# Side-chain replacements in a minibinder against a gammaproteobacterial orphan protein

The target is an orphan protein from Gammaproteobacteria.

Target sequence: MKSYNTIAERIEILQSRIEAYKDEIEVLKAEPKSDNERIIFKFIETGSTGKTKDYVRGLGIKSSRDSLYSSGDVTKLIKDGATDISPALLEIARVLASARNKNGPSC

Starting binder sequence: SNLERKLLKLLKRAEEVEKRAPKQAKQYFKEFKKMLKFLLLYAKDPKEAKEMIRRIARRMRRAMPRLPKSVRKELREIIKELEKLA

Co-folded model of the target and the binder:
């Protein structure tokens, strides 16, 4: 660390974090623009691929193979993404999914 | 943290290039800055940060050829510096 005003630097970091939180709020307040975004929003809300797949099934949405939507399909959507999902929304979901994997089953 | 300082520096560099960029490039910079700000929120876990950095860099490189040559060189340097953090 160089000898300069660390208070000003700390304020800049905090201000940048405030802007980032505001951007995240805007992303989360937006209306989903596709079925894939609806699925991602539900995962963010519930933190659970199982609850998310139950929601998706209740909507009548099928997998890309025209089969019953599964927890694995939710995981794959978060991992692979899709062109009809906002990149910012997808990154939020990916961070949440990764945090849960760290606390996931030890088998 | 050291990662946060480096990310803030890259954000400031992106803002400087944006000031000189034509209107057609403004949306690219808006997206890029948004992604760098999300990194600031989530940079605390090095593994997650590295994965996110790689995805952001790949996305920004893929979109870069649509930009005027006048800003591409400096953007390429910013993306290179971002990739070094992964």
């Amino acid at each position: 660390m160089k000898s300069y005003n660390t208070i000003a630097e700390r304020i800049e970091i905090l201000q940048s974090r405030i802007e980032a939180y505001k951007d995240e709020i805007e992303v989360l307040k937006a209306e989903p623009k596709s079925d894939n975004e609806r699925i991602i929003f539900k995962f963010i809300e519930t933190g659970s691929t199982g609850k998310t797949k139950d929601y998706v099934r209740g909507l009548g949405i099928k997998s890309s193979r025209d089969s019953l939507y599964s927890s694995g399909d939710v995981t794959k959507l978060i991992k692979d993404g899709a062109t009809d999902i906002s990149p910012a929304l997808l990154e939020i979901a990916r961070v949440l999914a990764s945090a849960r994997n760290k606390n996931g089953p030890s088998c | 943290s050291n990662l946060e300082r480096k990310l803030l520096k890259l954000l400031k560099r992106a803002e400087e290039v944006e000031k000189r960029a034509p209107k057609q490039a403004k949306q690219y910079f808006k997206e890029f800055k948004k992604m760098l700000k999300f990194l600031l929120l989530y940079a605390k876990d090095p593994k997650e940060a590295k994965e996110m950095i790689r995805r952001i860099a790949r996305r920004m490189r893929r979109a870069m050829p649509r930009l005027p040559k006048s800003v591409r060189k400096e953007l390429r340097e910013i993306i290179k510096e971002l990739e070094k953090l992964a």

No measured data enter this document; all structures and effects are predicted.

1. True or false: L41E would boost the starting binder's affinity for the target. False; predicted affinity goes down. L41, in the binder's second helix, rests against target A20 and Y21, whereas the glutamate candidate cannot be placed reliably on the target. A likely reason is the cost of burying a charge where leucine supplies nonpolar packing. The starting design remains the current lead.

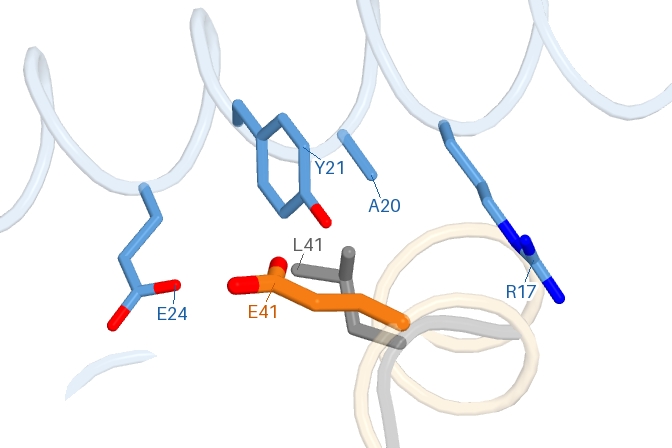
L41E beside target R17, A20, Y21 and E24, with the old side chain in gray, the new one in orange and target residues in blue. Each close-up shows one of several predicted models, with close polar atoms joined by dashes; the text goes by what most predictions agree on, which may be fewer bonds.

2. Is the binder improved by Y42W? It appears not; predicted binding hardly changes. Y42, in helix 2, hydrogen bonds to target E24 and touches V95. Tryptophan gives up the hydrogen bond but spreads across target E91, I92 and V95, so broader packing may offset the polar loss. The replacement is not kept.

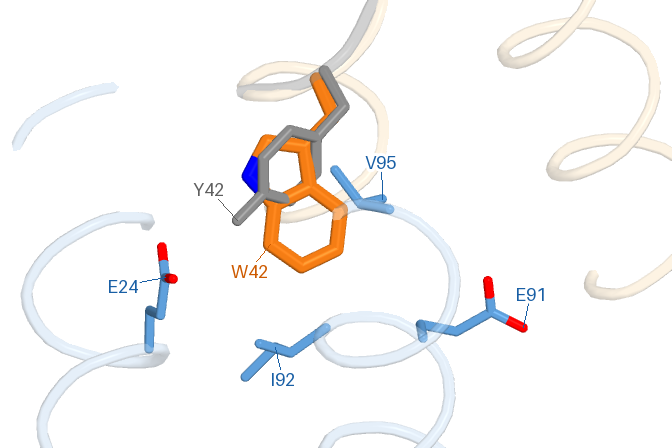
Y42W with target E24, E91, I92 and V95.

3. Would the binder bind better or worse after D45S? Neither; it is predicted to be similar. D45, in the loop after helix 2, forms a salt bridge with target K102. The candidate's placement is uncertain, but neutral serine cannot preserve a charge pair, which suggests this one contributes little. The current lead keeps D45.

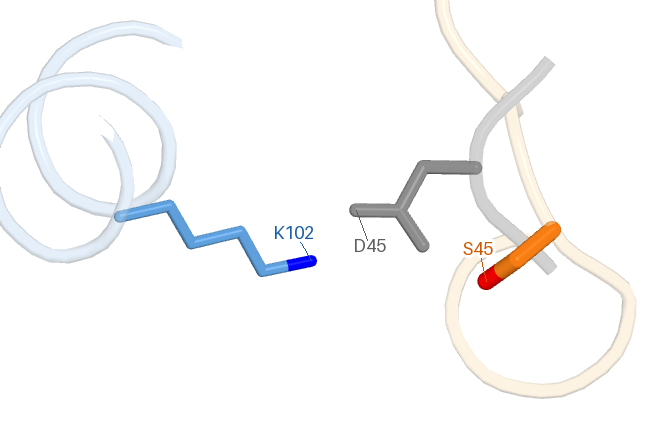
D45S with target K102.

4. True or false: K12Y would raise affinity. False; computed affinity falls. The binder's K12, in helix 1, pairs with target E12. Tyrosine has no positive charge to offer that carboxylate, which may explain the decline, though there is no dependable model of its contacts. The candidate is set aside.

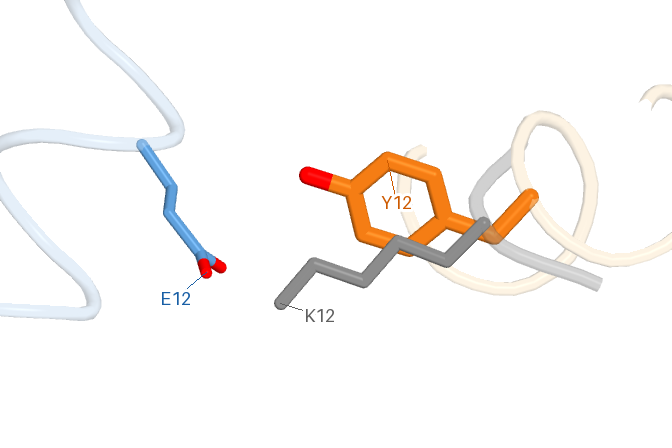
K12Y with target E12.

5. Is the current lead improved by R55D? It appears not; predicted binding worsens. R55, in helix 3, forms a salt bridge with target E91 and lies against R94, despite their shared positive charge. With aspartate, the binding arrangement is unresolved. The short acidic side chain probably loses both reach and attraction to E91, and it is not adopted.

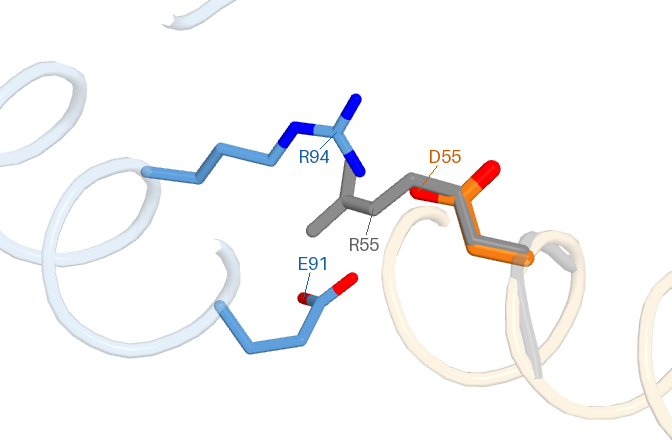
R55D laid onto the earlier design's pose, with target E91 and R94.

6. Would the binder bind better or worse after R5M and E48R together? Neither; modelled binding is similar. In helix 1, R5 touches target Y4 and pairs with E9, while methionine lies against E9 and I13. In helix 3, position 48 trades a hydrogen bond to target S98 for packing against V95. Binder M35 also reaches target P87. New packing may balance the lost polar bonds, but the two effects cannot be separated. Neither replacement is kept.

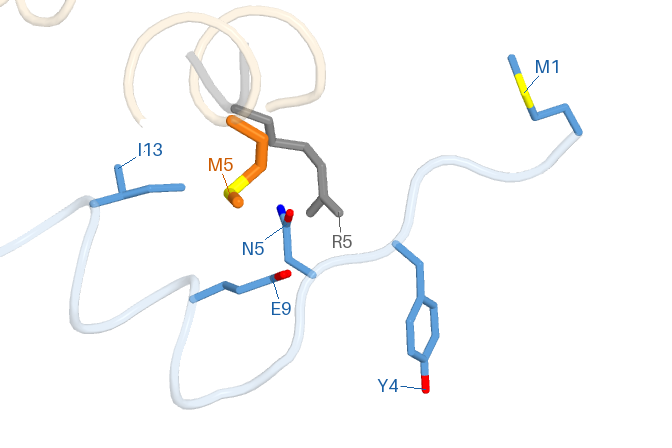
R5M with target M1, Y4, N5, E9 and I13.

7. True or false: Y42H would boost affinity. False; predicted affinity stays level. Histidine preserves the hydrogen bond to target E24 but loses V95, while binder F38 shifts from target E24 and A88 toward E91 and V95. Taken with Y42W, this suggests that position 42 can manage with either the hydrogen bond or the packing. The current lead retains tyrosine.

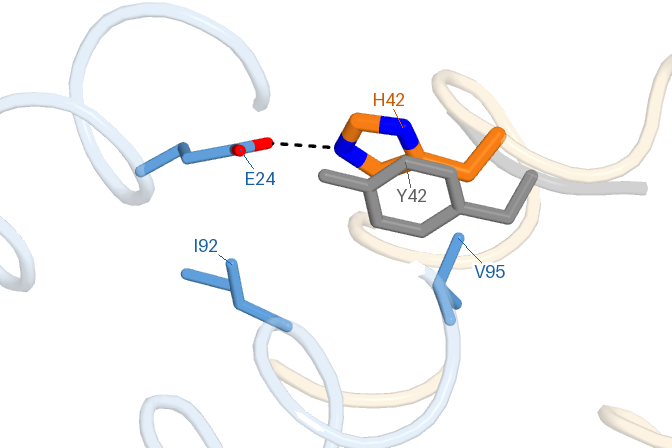
Y42H with target E24, I92 and V95.

8. Is the binder improved by R5K? It appears not; the prediction is about the same. Lysine retains the charge that R5 presents to target E9, but this complex is too uncertain to show whether the salt bridge or the contact with target Y4 survives. Position 5 seems fairly tolerant, and R5 stays.

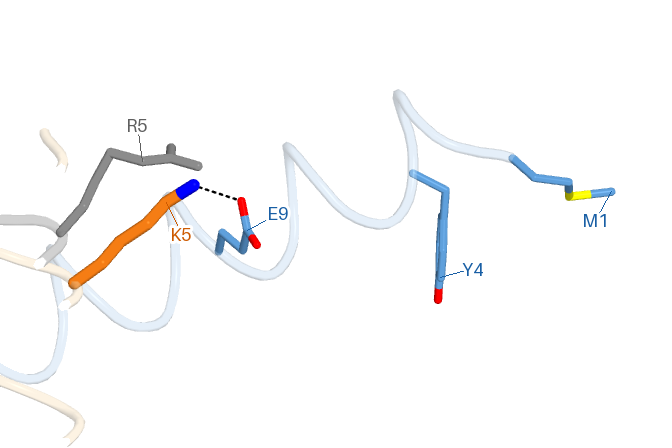
R5K with target M1, Y4 and E9.

9. Would the binder bind better or worse after L41F and R55Q? Worse, according to the prediction, and no trustworthy arrangement emerges. Phenylalanine may be too bulky for leucine's place against target A20 and Y21, while glutamine lacks the charge for arginine's salt bridge with target E91. Either or both could be responsible, and both are dropped.

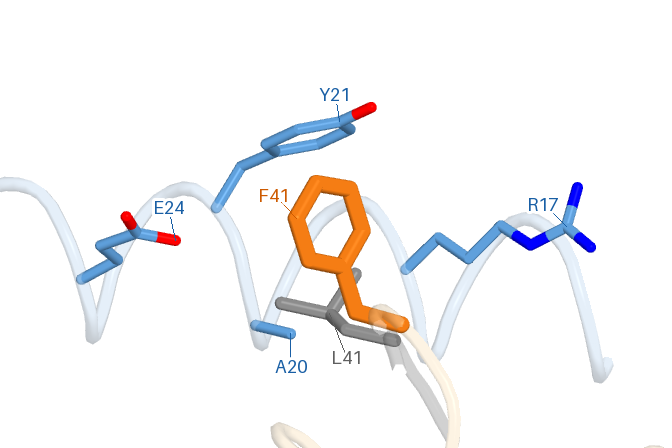
L41F with target R17, A20, Y21 and E24.

10. True or false: K37L would strengthen binding. False; modelled affinity goes down. From helix 2, K37 lies along target E19 and A20 and forms salt bridges with E19 and D23. Leucine's contacts cannot be established, but a purely nonpolar side chain is presumably a poor partner for this acidic patch. K37 remains.

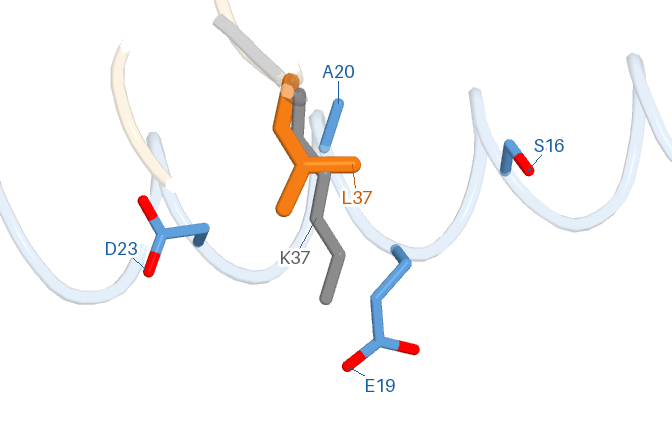
K37L with target S16, E19, A20 and D23.

11. Is the binder improved by K12R with E48L? It appears so; predicted binding strengthens. Arginine preserves the salt bridge to target E12, and position 48 exchanges its hydrogen bond to target S98 for nonpolar contact with V95. Leucine is a natural partner for valine, and arginine can engage a carboxylate through paired hydrogen bonds, but neither replacement is tested alone. Both carry forward into the current lead.

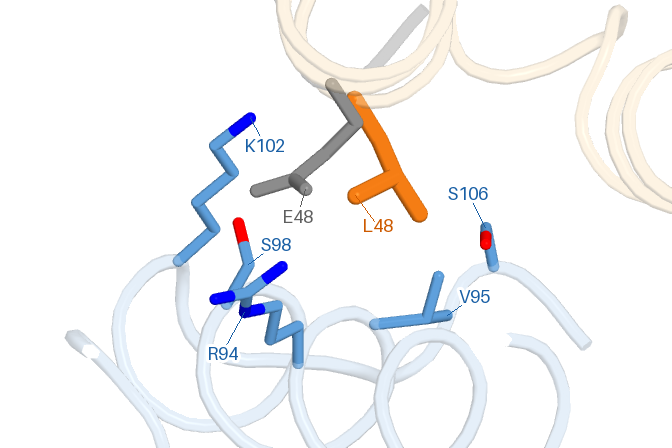
E48L with target R94, V95, S98, K102 and S106.

12. Would the current lead bind better or worse after F38Y? Far better, by prediction. F38, in helix 2, sits against target D23, E24 and A88, whereas tyrosine settles against E91 and I92. Binder R5 regains a salt bridge with target E9, while binder M35 and K37 lose touch with A88 and A20, respectively. A ring bearing a hydroxyl may better suit this mixed acidic and nonpolar surface, though the contacts do not fully explain so large a gain. This candidate becomes the current lead.

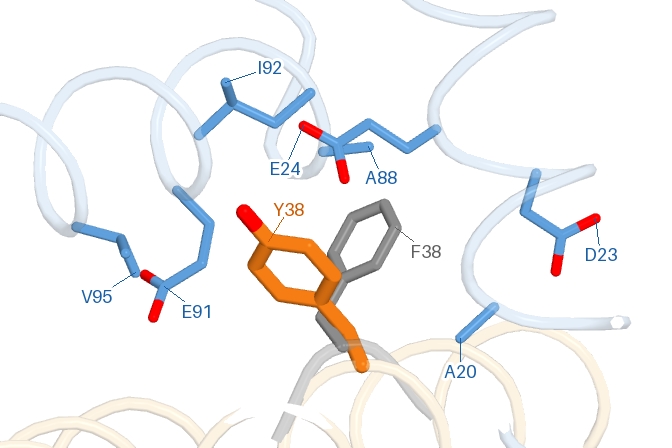
F38Y with target A20, D23, E24, A88, E91, I92 and V95.

13. True or false: E4D would boost affinity. False; computed affinity drops. In helix 1, aspartate touches target I13 and pairs with R17, just as glutamate does. Binder L40 even gains a backbone hydrogen bond to R17, and binder K44 is no longer close to that like charge. These contacts do not account for the decline. The current lead keeps E4.

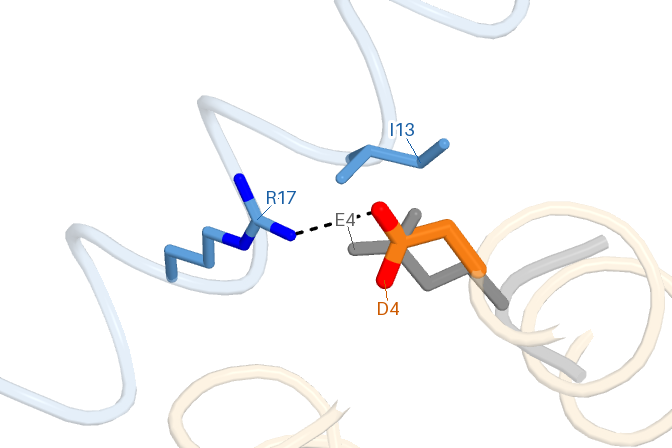
E4D with target I13 and R17.

14. Is the binder improved by L11F? It appears not; predicted binding is far worse. L11, in helix 1, only grazes target S16, and phenylalanine makes no consistent contact with the target, so the interface offers little explanation. The larger ring may instead disturb how the binder's own helices fit together. L11 is retained.

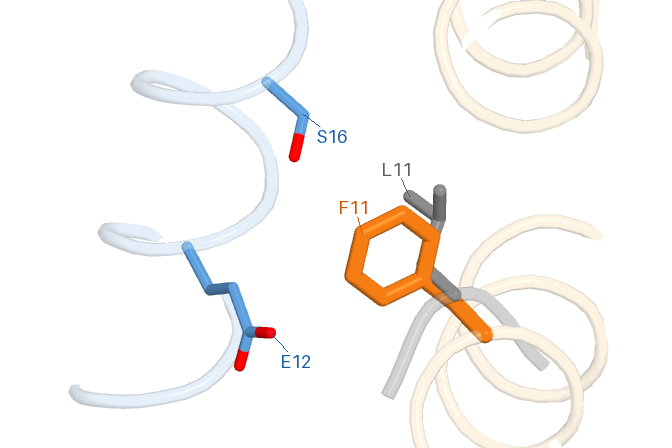
L11F with target E12 and S16.

15. Would the binder bind better or worse after K34F? Better, the prediction indicates. K34, in helix 2, touches only target D23. Phenylalanine keeps that contact and extends to V27, A88 and I92, plausibly covering a nonpolar patch that lysine leaves unused. Binder E31 now meets target P87, and binder M35 meets P87 and E91. K34F joins the current lead.

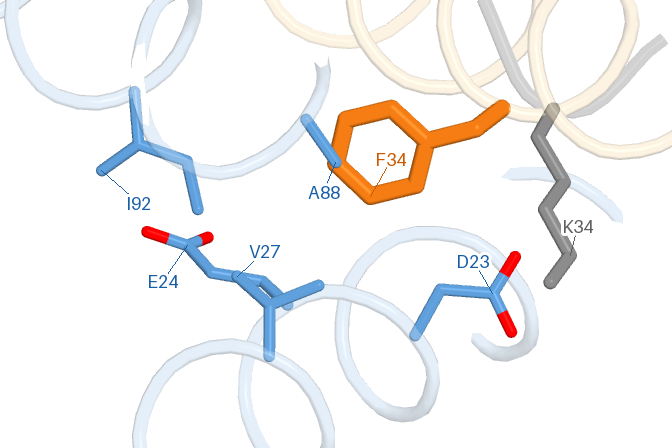
K34F with target D23, E24, V27, A88 and I92.

16. True or false: L41V with R55N would raise affinity. False; predicted affinity falls. Valine keeps leucine's contacts with target R17 and Y21 but misses A20. Asparagine loses the salt bridge and only brushes target E91 and R94. Binder F34 and L40 also lose target V27 and S16, respectively, and binder K44 approaches the like charge of target R10. Shorter side chains seem to loosen the interface, though each one's share is unknown. Neither is kept.

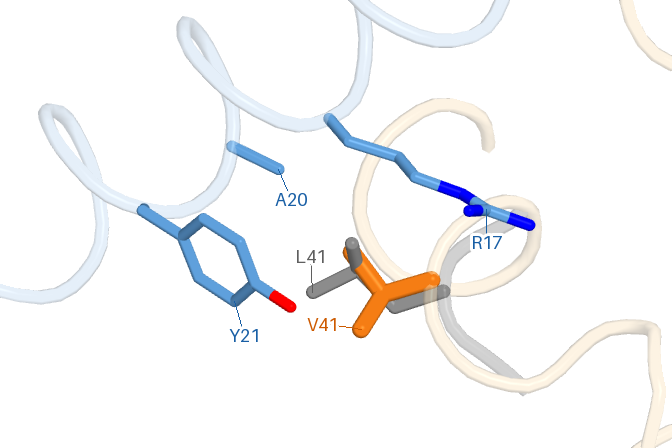
L41V with target R17, A20 and Y21.

17. Is the current lead improved by R55N alone? It appears not; modelled binding worsens. Arginine's salt bridge with target E91 and packing against R94 disappear, and asparagine finds no lasting partner. As with aspartate, the likely problem is the loss of length and positive charge. R55 stays.

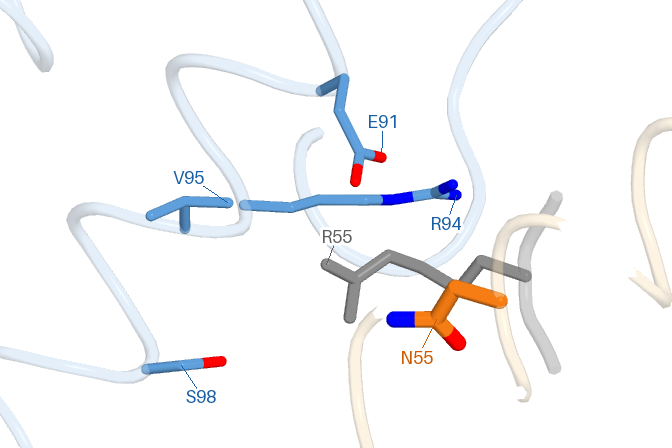
R55N with target E91, R94, V95 and S98.

18. Would the binder bind better or worse after Y28F and R55N together? Worse, apparently, in the prediction. Position 28, in helix 2, has no persistent target contact with either ring. Asparagine loses the salt bridge to target E91 and merely skims R94, while binder M35 and L40 lose target E91 and S16, respectively. R55N is unfavorable by itself, and Y28F does not rescue it. The current lead is unchanged.

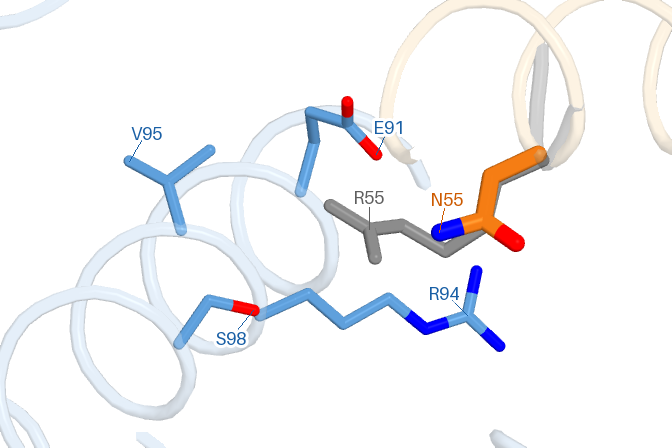
R55N in this candidate, with target E91, R94, V95 and S98.

The best design overall is candidate 15, which carries K12R, K34F, F38Y and E48L. It is predicted to bind far better than the starting design, and its interface is modelled with confidence.

Final binder sequence: SNLERKLLKLLRRAEEVEKRAPKQAKQYFKEFKFMLKYLLLYAKDPKLAKEMIRRIARRMRRAMPRLPKSVRKELREIIKELEKLA

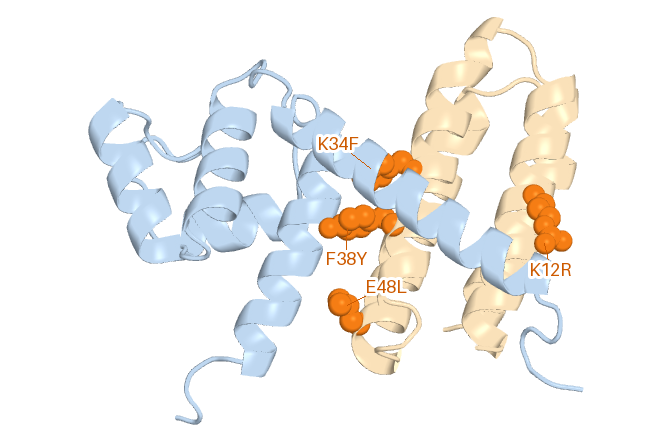
The whole final complex, with the target in pale blue, the binder in pale orange and the side chains that differ from the start as orange spheres.

The predictions favor a binder whose second helix carries the center of the interface. Phenylalanine at 34 covers target V27, A88 and I92. Tyrosine at 38, the source of the largest gain, lies against target E91, I92 and V95 in the final model and hydrogen bonds to E24. Leucine at 41 fits against target R17, A20 and Y21.

Around this center, the predictions favor long side chains of complementary charge: glutamate at 4 for target R17, arginine or lysine at 12 for E12, lysine at 37 for E19 and D23, and arginine at 55 for E91. Leucine at 48 is supported only together with arginine at 12, and it is not among the final model's contacts. Binder positions 5, 42 and 45 tolerate the replacements tried, so a modelled salt bridge or hydrogen bond is not always an important one.

The predictions argue against removing the positive charge at binder positions 12, 37 or 55, shortening the acid at 4, placing an acid at 41, or putting a bulky ring at 11, even though that position scarcely meets the target.